A binder for this site on the DUF718 domain protein from Pezizomycotina had to cover mixed chemistry: a mostly helical surface where tryptophan and methionines lie among glutamates and basic side chains.

Target sequence: MAPVRRIAQIVHLKPSAVEAYKECHANVWPEVLQQIKECNIRDYSIFFDNERTLFATFKYVGDDYEADMEKMRANPRVREWWAMTDGMQESPIPGAVSSAEGSGWWKVLDEVFYTD

Starting nanobody (VHH): QGQLVESGGGLVQPGGSLRLSCADAGDTFRIVMEAWYRQAPGKERELVARIISGTFIDYADFVKGRFTISRDNAKSTLYLQMNSLKPEDTAMYYCARIDRDPERKKTYDYWGQGTRVTVSA

Predicted complex (target, then binder):
């Protein structure tokens, strides 16, 4: 009965990485998909504006977001996946380190409208 | 069951060059990533260079244009050309690969045993 939390995020994609990024996401590693589900992430979509901006949205349906994100950061397979995808991206957050370390990589956006 | 075998390491003077090779053999699935890592004594293993999906090349910042990763598909061999070597490059160098098996919904890591590079001051 916990309320559903909706998250929207952006990051920039390096122009030279567009084809590799699409290929990787057409064949996401099964272990990564499993961890996403186990960490209570649902309806995960990544959109690309065909210039440089990746837009991600997902629903969080768990009880403890920070605990689930810590589980995700601790998974060696997820860390390998993120190291690969971080290398293809540029964070819009000043001082960003990586998806696995620091205070964030994808920039979280404010929700300005929602309807069911 | 592919197996990775590195070669080409050795002792070299500062400023010198080496070419590392990594041969793969046997059956392979879809190659997702091919990489060179290095580990100096007492330090954590660190990425040197990688090729993602055969099309995107990513270098660690410390490489600064001195190394070039490449693959010769006809020979099933991954290379690391190392130029302008410095004493700080002294380490064990490993090739690595991640393959994806869509039928078994699994990924596989492959590592070589390593080849030693020593850059004497």
């Amino acid at each position: 009965m916990a309320p559903v939390r909706r998250i929207a995020q952006i990051v920039h994609l390096k122009p030279s990485a567009v084809e590799a990024y699409k290929e990787c996401h057409a064949n996401v590693w099964p272990e990564v998909l499993q961890q996403i589900k186990e960490c209570n992430i649902r309806d995960y979509s990544i959109f690309f504006d065909n210039e440089r901006t990746l837009f991600a949205t997902f629903k969080y349906v768990g009880d403890d977001y920070e605990a689930d994100m810590e589980k995700m950061r601790a998974n060696p397979r997820v860390r390998e996946w993120w190291a690969m995808t971080d290398g293809m991206q540029e964070s819009p957050i000043p001082g960003a380190v990586s998806s696995a370390e620091g205070s964030g990589w994808w920039k979280v956006l404010d929700e300005v409208f929602y309807t069911d | 069951q592919g197996q990775l075998v590195e070669s080409g390491g050795g002792l070299v003077q500062p400023g010198g060059s080496l070419r590392l090779s990594c041969a793969d053999a046997g059956d392979t699935f879809r190659i997702v990533m091919e990489a060179w890592y290095r580990q100096a004594p007492g330090k954590e293993r660190e990425l040197v260079a990688r090729i993602i999906s055969g099309t995107f090349i990513d270098y660690a910042d410390f490489v600064k244009g001195r190394f070039t990763i490449s693959r010769d598909n006809a020979k099933s061999t991954l290379y690391l050309q190392m130029n302008s070597l410095k004493p700080e490059d002294t380490a064990m160098y490993y090739c690595a690969r991640i393959d994806r098996d869509p039928e078994r919904k699994k990924t596989y890591d492959y590592w070589g045993q390593g080849t030693r590079v020593t850059v004497s001051a």

All structures and effects were computed, and none came from experiment. Numbering is sequential along each chain and follows no antibody scheme.

At the start, the binder's CDR1 reached target E23 and W29, its CDR2 lay across target M84 and M88, and its CDR3 ran from target N27 and W29 to R77 and E80. Each variant was compared with the reference, the best design up to that point, and its changes were kept only if it replaced that design.

R100Y/D109R appeared to boost predicted binding and became the reference. In CDR3, Y100 still packed against target N27 but lacked the arginine's hydrogen bond to its backbone. Reversing the charge at 109 moved the salt bridge from target R77 to E80, leaving R77 as the nearby like charge. Binder F56 gained target K14, while binder T107 lost its backbone hydrogen bonds to target E31 and R77. E80 may have been the better partner, but neither change was tested alone.

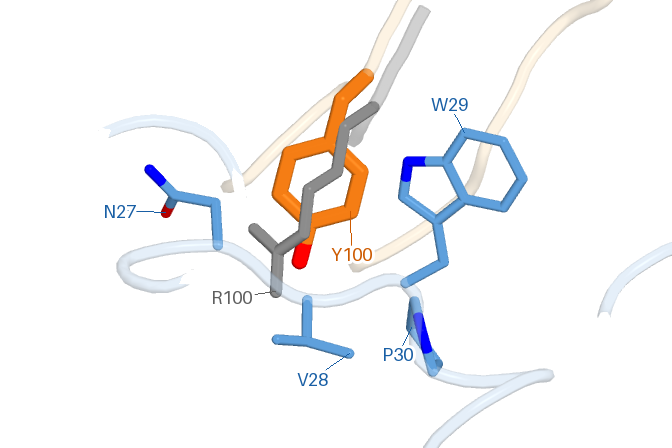
R100Y beside target N27, W29 and P30, with the old side chain gray, the new one orange and target residues blue. Throughout, dashed lines are the polar contacts of just the one model drawn; the discussion ignores those that don't recur across predictions.

Against R50E/F56H/K105G, the reference was predicted to be the far better binder. The variant could not be placed reliably. In CDR2, R50 had hydrogen-bonded to the backbone of target A83, and F56 had covered target K14, S16, A17, G87 and M88; K105 in CDR3 only grazed target P30. Glutamate cannot replace arginine as a donor, and histidine is more polar than phenylalanine, so either could have contributed.

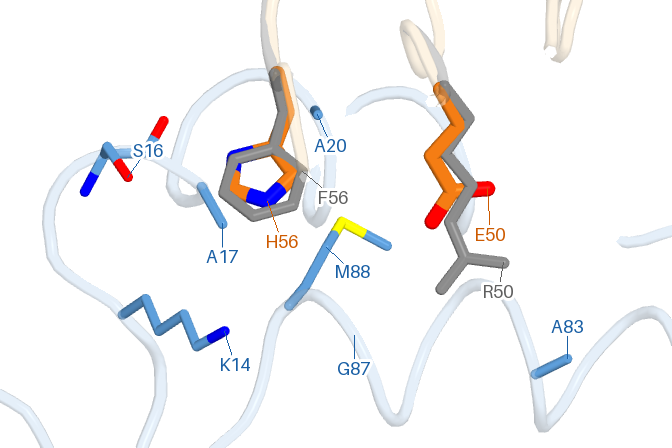
F56H and R50E laid onto the earlier pose, near target S16, A17, A83 and M88.

For R30K/I52V/Y100L, the predicted call was enhanced binding, making it the reference. K30 in CDR1 kept the salt bridge to target E23, and the smaller V52 in CDR2 still met target M84 and M88. L100 reached target P30 as well as N27. Binder K105 also settled against P30, and T107 regained its backbone hydrogen bond to target E31. A closer CDR3 fit was one plausible explanation.

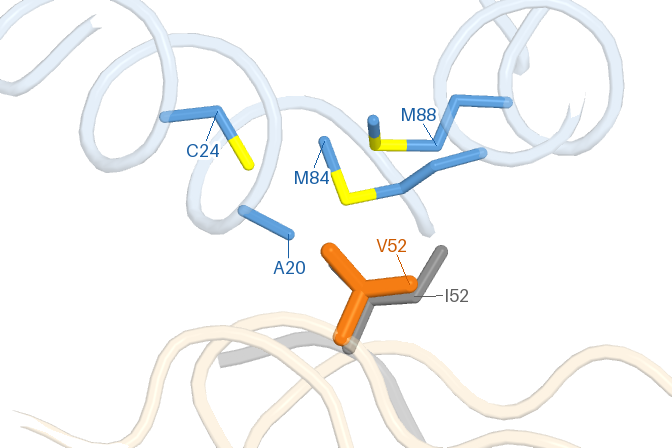
I52V among target A20, C24, M84 and M88.

In the modelling, K30Y/T55I appeared to compromise binding severely, and no dependable complex emerged. Tyrosine removed the charge that had paired with target E23, while isoleucine put a nonpolar group where T55 in CDR2 had rested on target E19. Both may have been poor matches for this acidic stretch.

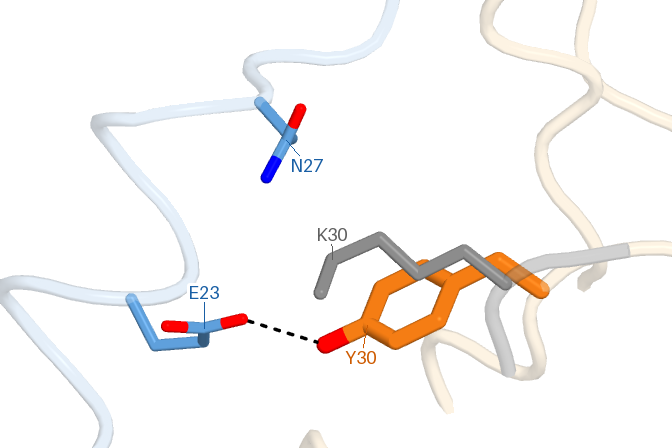
K30Y near target E23 and N27.

The reference was expected to bind far better than F56I/K105F, whose position on the target was uncertain. A branched side chain replaced the flat ring that had spanned target S16, A17, G87 and M88, and a bulky ring replaced the lysine on target P30. Lost packing or crowding could have been responsible.

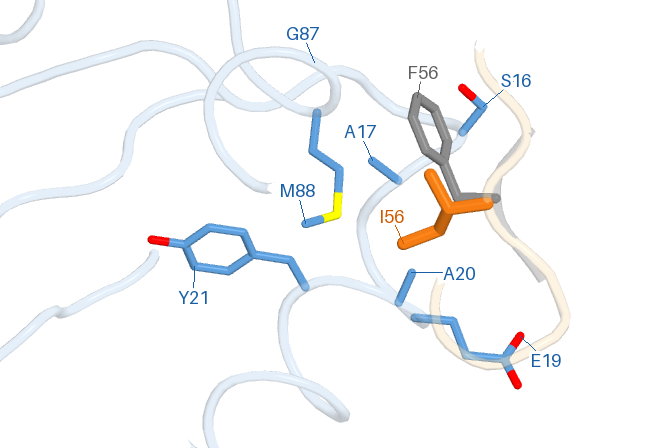
F56I laid onto the earlier pose, near target S16, A17, G87 and M88.

Next came S53L/R109K, predicted to do little to binding, so the reference stayed. In CDR2, L53 touched target E23 and C24 where serine had touched A20 and E23. K109 kept the salt bridge to target E80 and no longer sat close to R77, but lost the arginine's packing. Binder I98 gained target E80, while T55 and L100 lost target E19 and N27, respectively. The gains and losses may have cancelled.

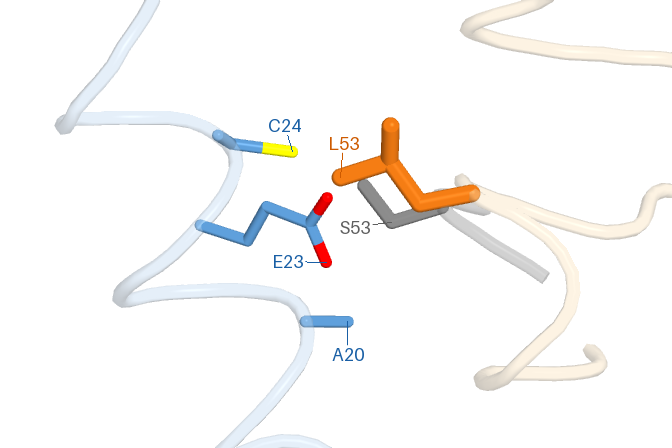
S53L beside target A20, E23 and C24.

By computation, T55N/I98R weakened binding greatly. R98 in CDR3 still lay against target W29 and added a salt bridge to E80, and binder M33 gained contact with W29. However, the new charge sat near target R77, as binder R109 already did, and N55 only brushed target E19 and A20. Excess positive charge or looser CDR2 packing may have outweighed the new contacts.

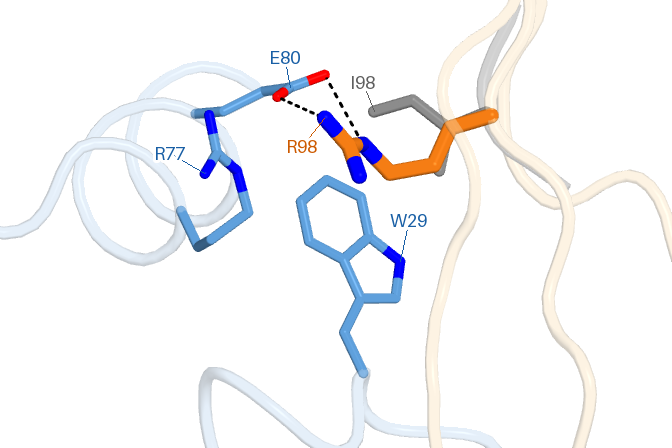
I98R near target W29, R77 and E80.

Set beside M33V/I98H/R109Y, the reference remained the better predicted binder. In CDR1, the shorter V33 nearly lost the methionine's contact with target M84. H98 stayed on target W29, and Y109 traded the salt bridge with target E80 for a hydrogen bond to E31 while still leaning on R77. Binder V32 and T107 came off W29, and K105 off target P30, suggesting a poorer fit around the tryptophan.

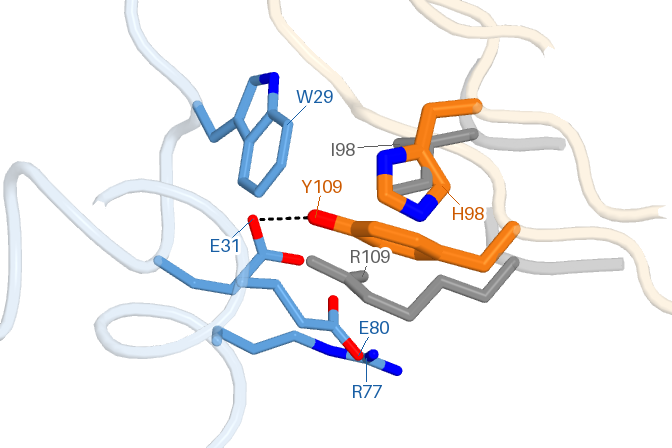
R109Y and I98H among target W29, E31, R77 and E80.

The prediction for F56M/R109N was sharply reduced binding, with no trustworthy arrangement of the chains. Flexible methionine replaced the ring over target G87 and M88, and neutral asparagine could not keep the salt bridge to target E80. Their separate costs were unknown.

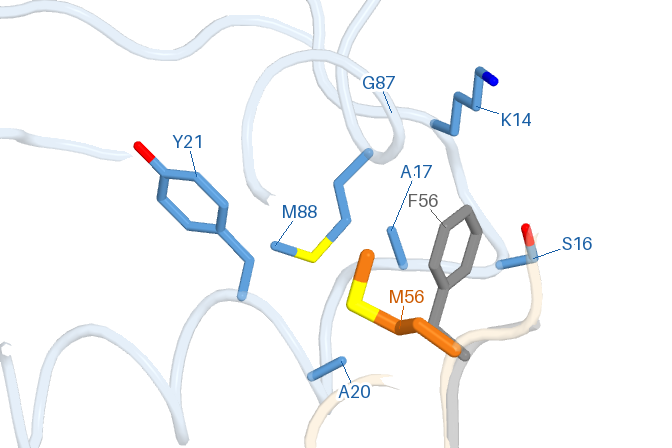
F56M laid onto the earlier pose, near target S16, A17, G87 and M88.

D58R/I98E/R109S appeared to compromise modelled binding badly and left the placement unresolved. D58 in CDR2 had scarcely reached target G87. The CDR3 changes put an acid where isoleucine had covered target W29 and removed the positive partner of target E80, which may have made that region repulsive.

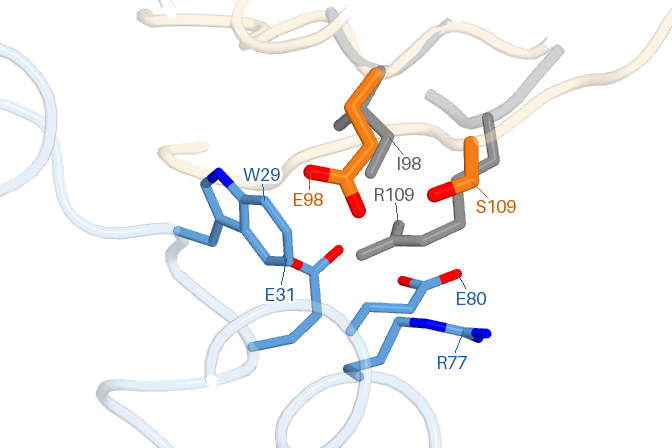
I98E and R109S laid onto the earlier pose, near target W29, E31, R77 and E80.

With D58N/R109E, the reference was predicted to win by a wide margin, and the variant's contacts could not be read reliably. Asparagine was a modest change beside target G87, whereas glutamate turned the partner of target E80 into a like charge. Repulsion was plausible, although the starting design had accommodated aspartate there by pairing it with target R77.

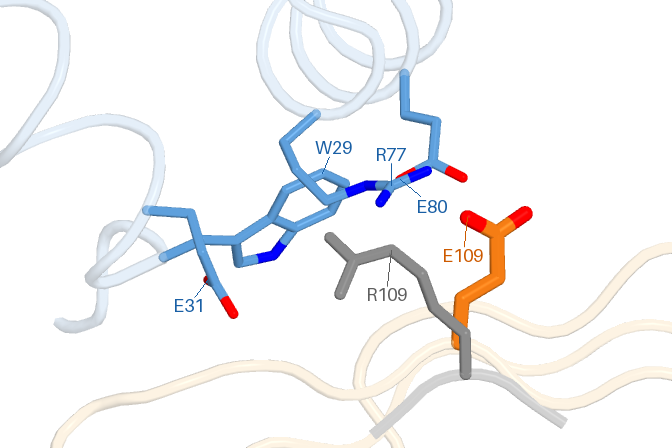
R109E laid onto the earlier pose, near target E31, R77 and E80.

For T55I/F56G/R109K, the computed call was much weaker binding, without a credible bound geometry. Lysine at 109 had paired with target E80 in an earlier, neutral variant. Suspicion therefore fell more on deleting the ring that covered target M88, or on placing isoleucine by target E19.

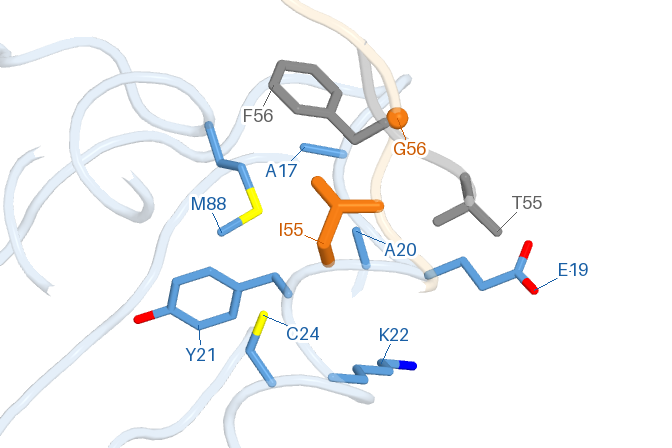
T55I and F56G laid onto the earlier pose, near target A17, E19, A20 and M88.

M33L/R109H appeared to impair predicted binding heavily, and the model found no convincing fit. Branched leucine replaced the methionine on target M84. Histidine, shorter than arginine and mostly uncharged, was probably a poor partner for target E80, though its effect was not isolated.

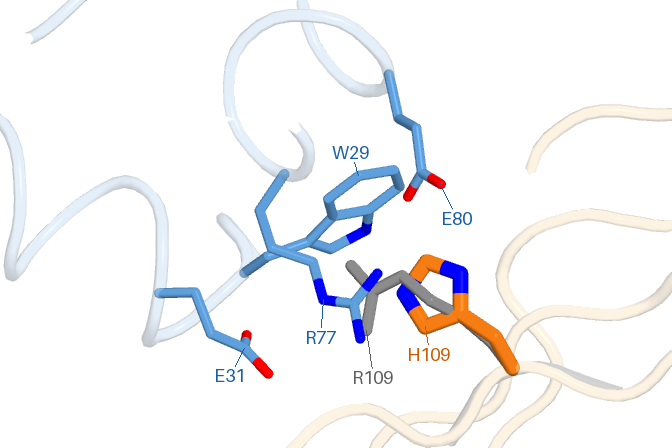
R109H near target W29, E31, R77 and E80.

K30R/K106N outperformed the reference as a predicted binder and replaced it. The restored R30 formed a salt bridge with target E23, just as lysine had. In CDR3, K106 had skimmed target P30 and E31, while N106 skimmed only P30, and binder K105 lost its packing there. These contacts did not explain the gain.

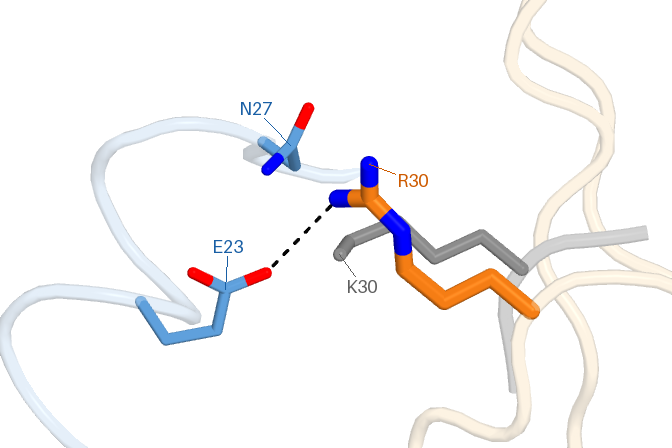
K30R beside target E23 and N27.

The predicted call on S53L/T107V was essentially unchanged binding, and it was not kept. L53 added target C24 to its contacts with A20 and E23. V107 stayed against target W29 but lacked the hydroxyl that had bonded to target E31, and binder V32 slipped off W29. Extra packing may have offset these losses.

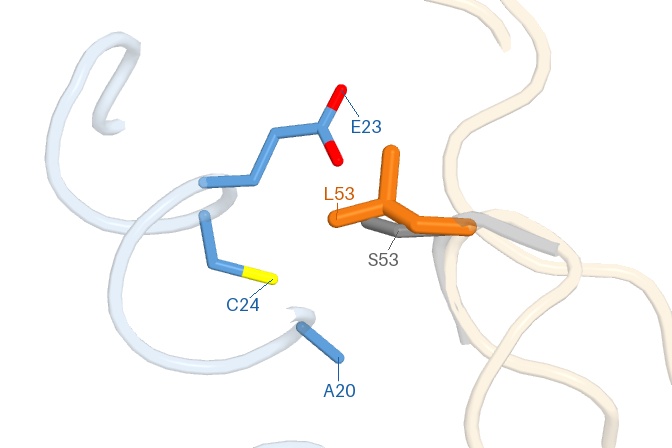
S53L with target A20, E23 and C24.

In the calculations, R30T/R50W/V52F appeared to damage binding severely, leaving no reliable complex. It removed the arginines that had engaged target E23 and the backbone of A83. It also put a large ring where valine had fitted against target M84 and M88, so crowding may have compounded the polar losses.

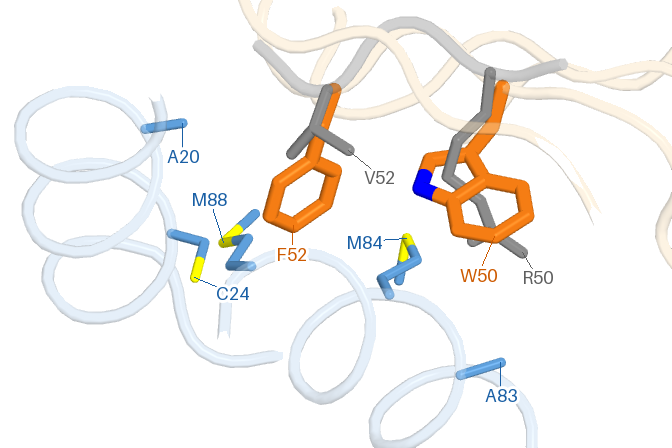
V52F and R50W near target A83, M84 and M88.

Compared with T55N/T107H/R109W, the reference was expected to bind far better. H107 lost the hydrogen bond to target E31 but made one to the backbone of N27 and packed against N27, W29 and P30. W109 lay on target W29, R77 and E80 without a salt bridge. N55 only grazed target E19, A20 and E23, and binder V32 left W29. The added aromatic contact apparently did not repay these losses.

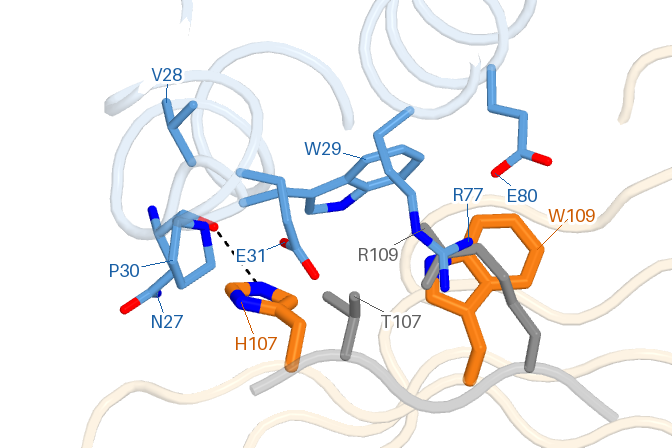
R109W and T107H among target N27, W29, E31, R77 and E80.

For V52M/D58M, the prediction was greatly reduced binding, with the binder's position in doubt. V52 had fitted against target M84 and M88, and D58 by then rested on target G87. The longer methionines may have overfilled this part of the interface.

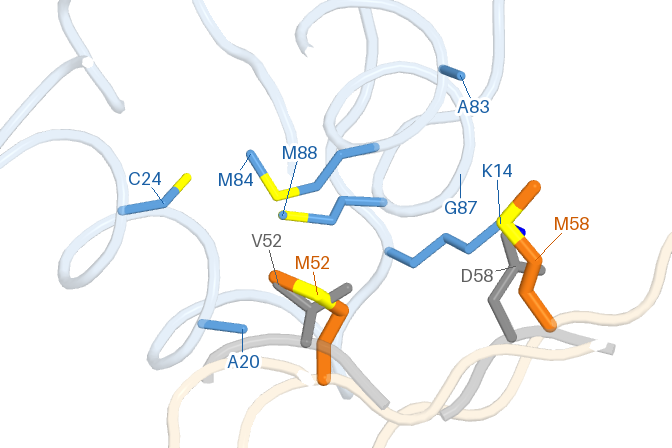
V52M and D58M near target M84, G87 and M88.

The best design overall was the K30R/K106N variant, which differed from the start by I52V/R100L/K106N/D109R. It was predicted to bind far better than the starting nanobody, with moderate confidence in the modelled interface.

Final sequence: QGQLVESGGGLVQPGGSLRLSCADAGDTFRIVMEAWYRQAPGKERELVARIVSGTFIDYADFVKGRFTISRDNAKSTLYLQMNSLKPEDTAMYYCARIDLDPERKNTYRYWGQGTRVTVSA

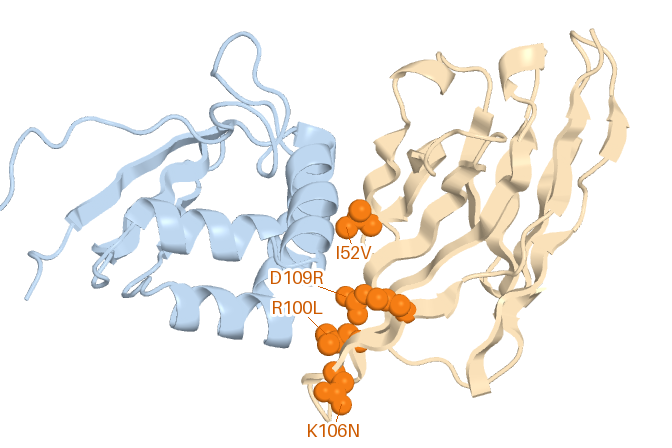
The final complex, with the target pale blue, the binder pale orange and side chains that differ from the start as orange spheres.

The predictions favored compact nonpolar packing flanked by positive charges. Target W29 was covered by binder V32, I98 and T107, with T107 also hydrogen-bonded to target E31 and L100 against target N27. The target's M84 and M88 suited a small branched residue at binder 52, alongside phenylalanine at 56 and an arginine at 50 that reached the backbone of target A83. Binder T55 and D58 completed the rim at target E19 and G87. Arginine or lysine at binder 30 and 109 paired with target E23 and E80, and the best design had arginine at both.

Leucine at binder 53 and valine at 107 were tolerated without predicted gain. Because changes always came in groups, the cautions remained inferences: the predictions disfavored replacing F56 or R50, putting bulky residues at 52, placing charged or polar residues at 98, altering M33, T55 or D58, and giving up the positive charge at 30 or 109.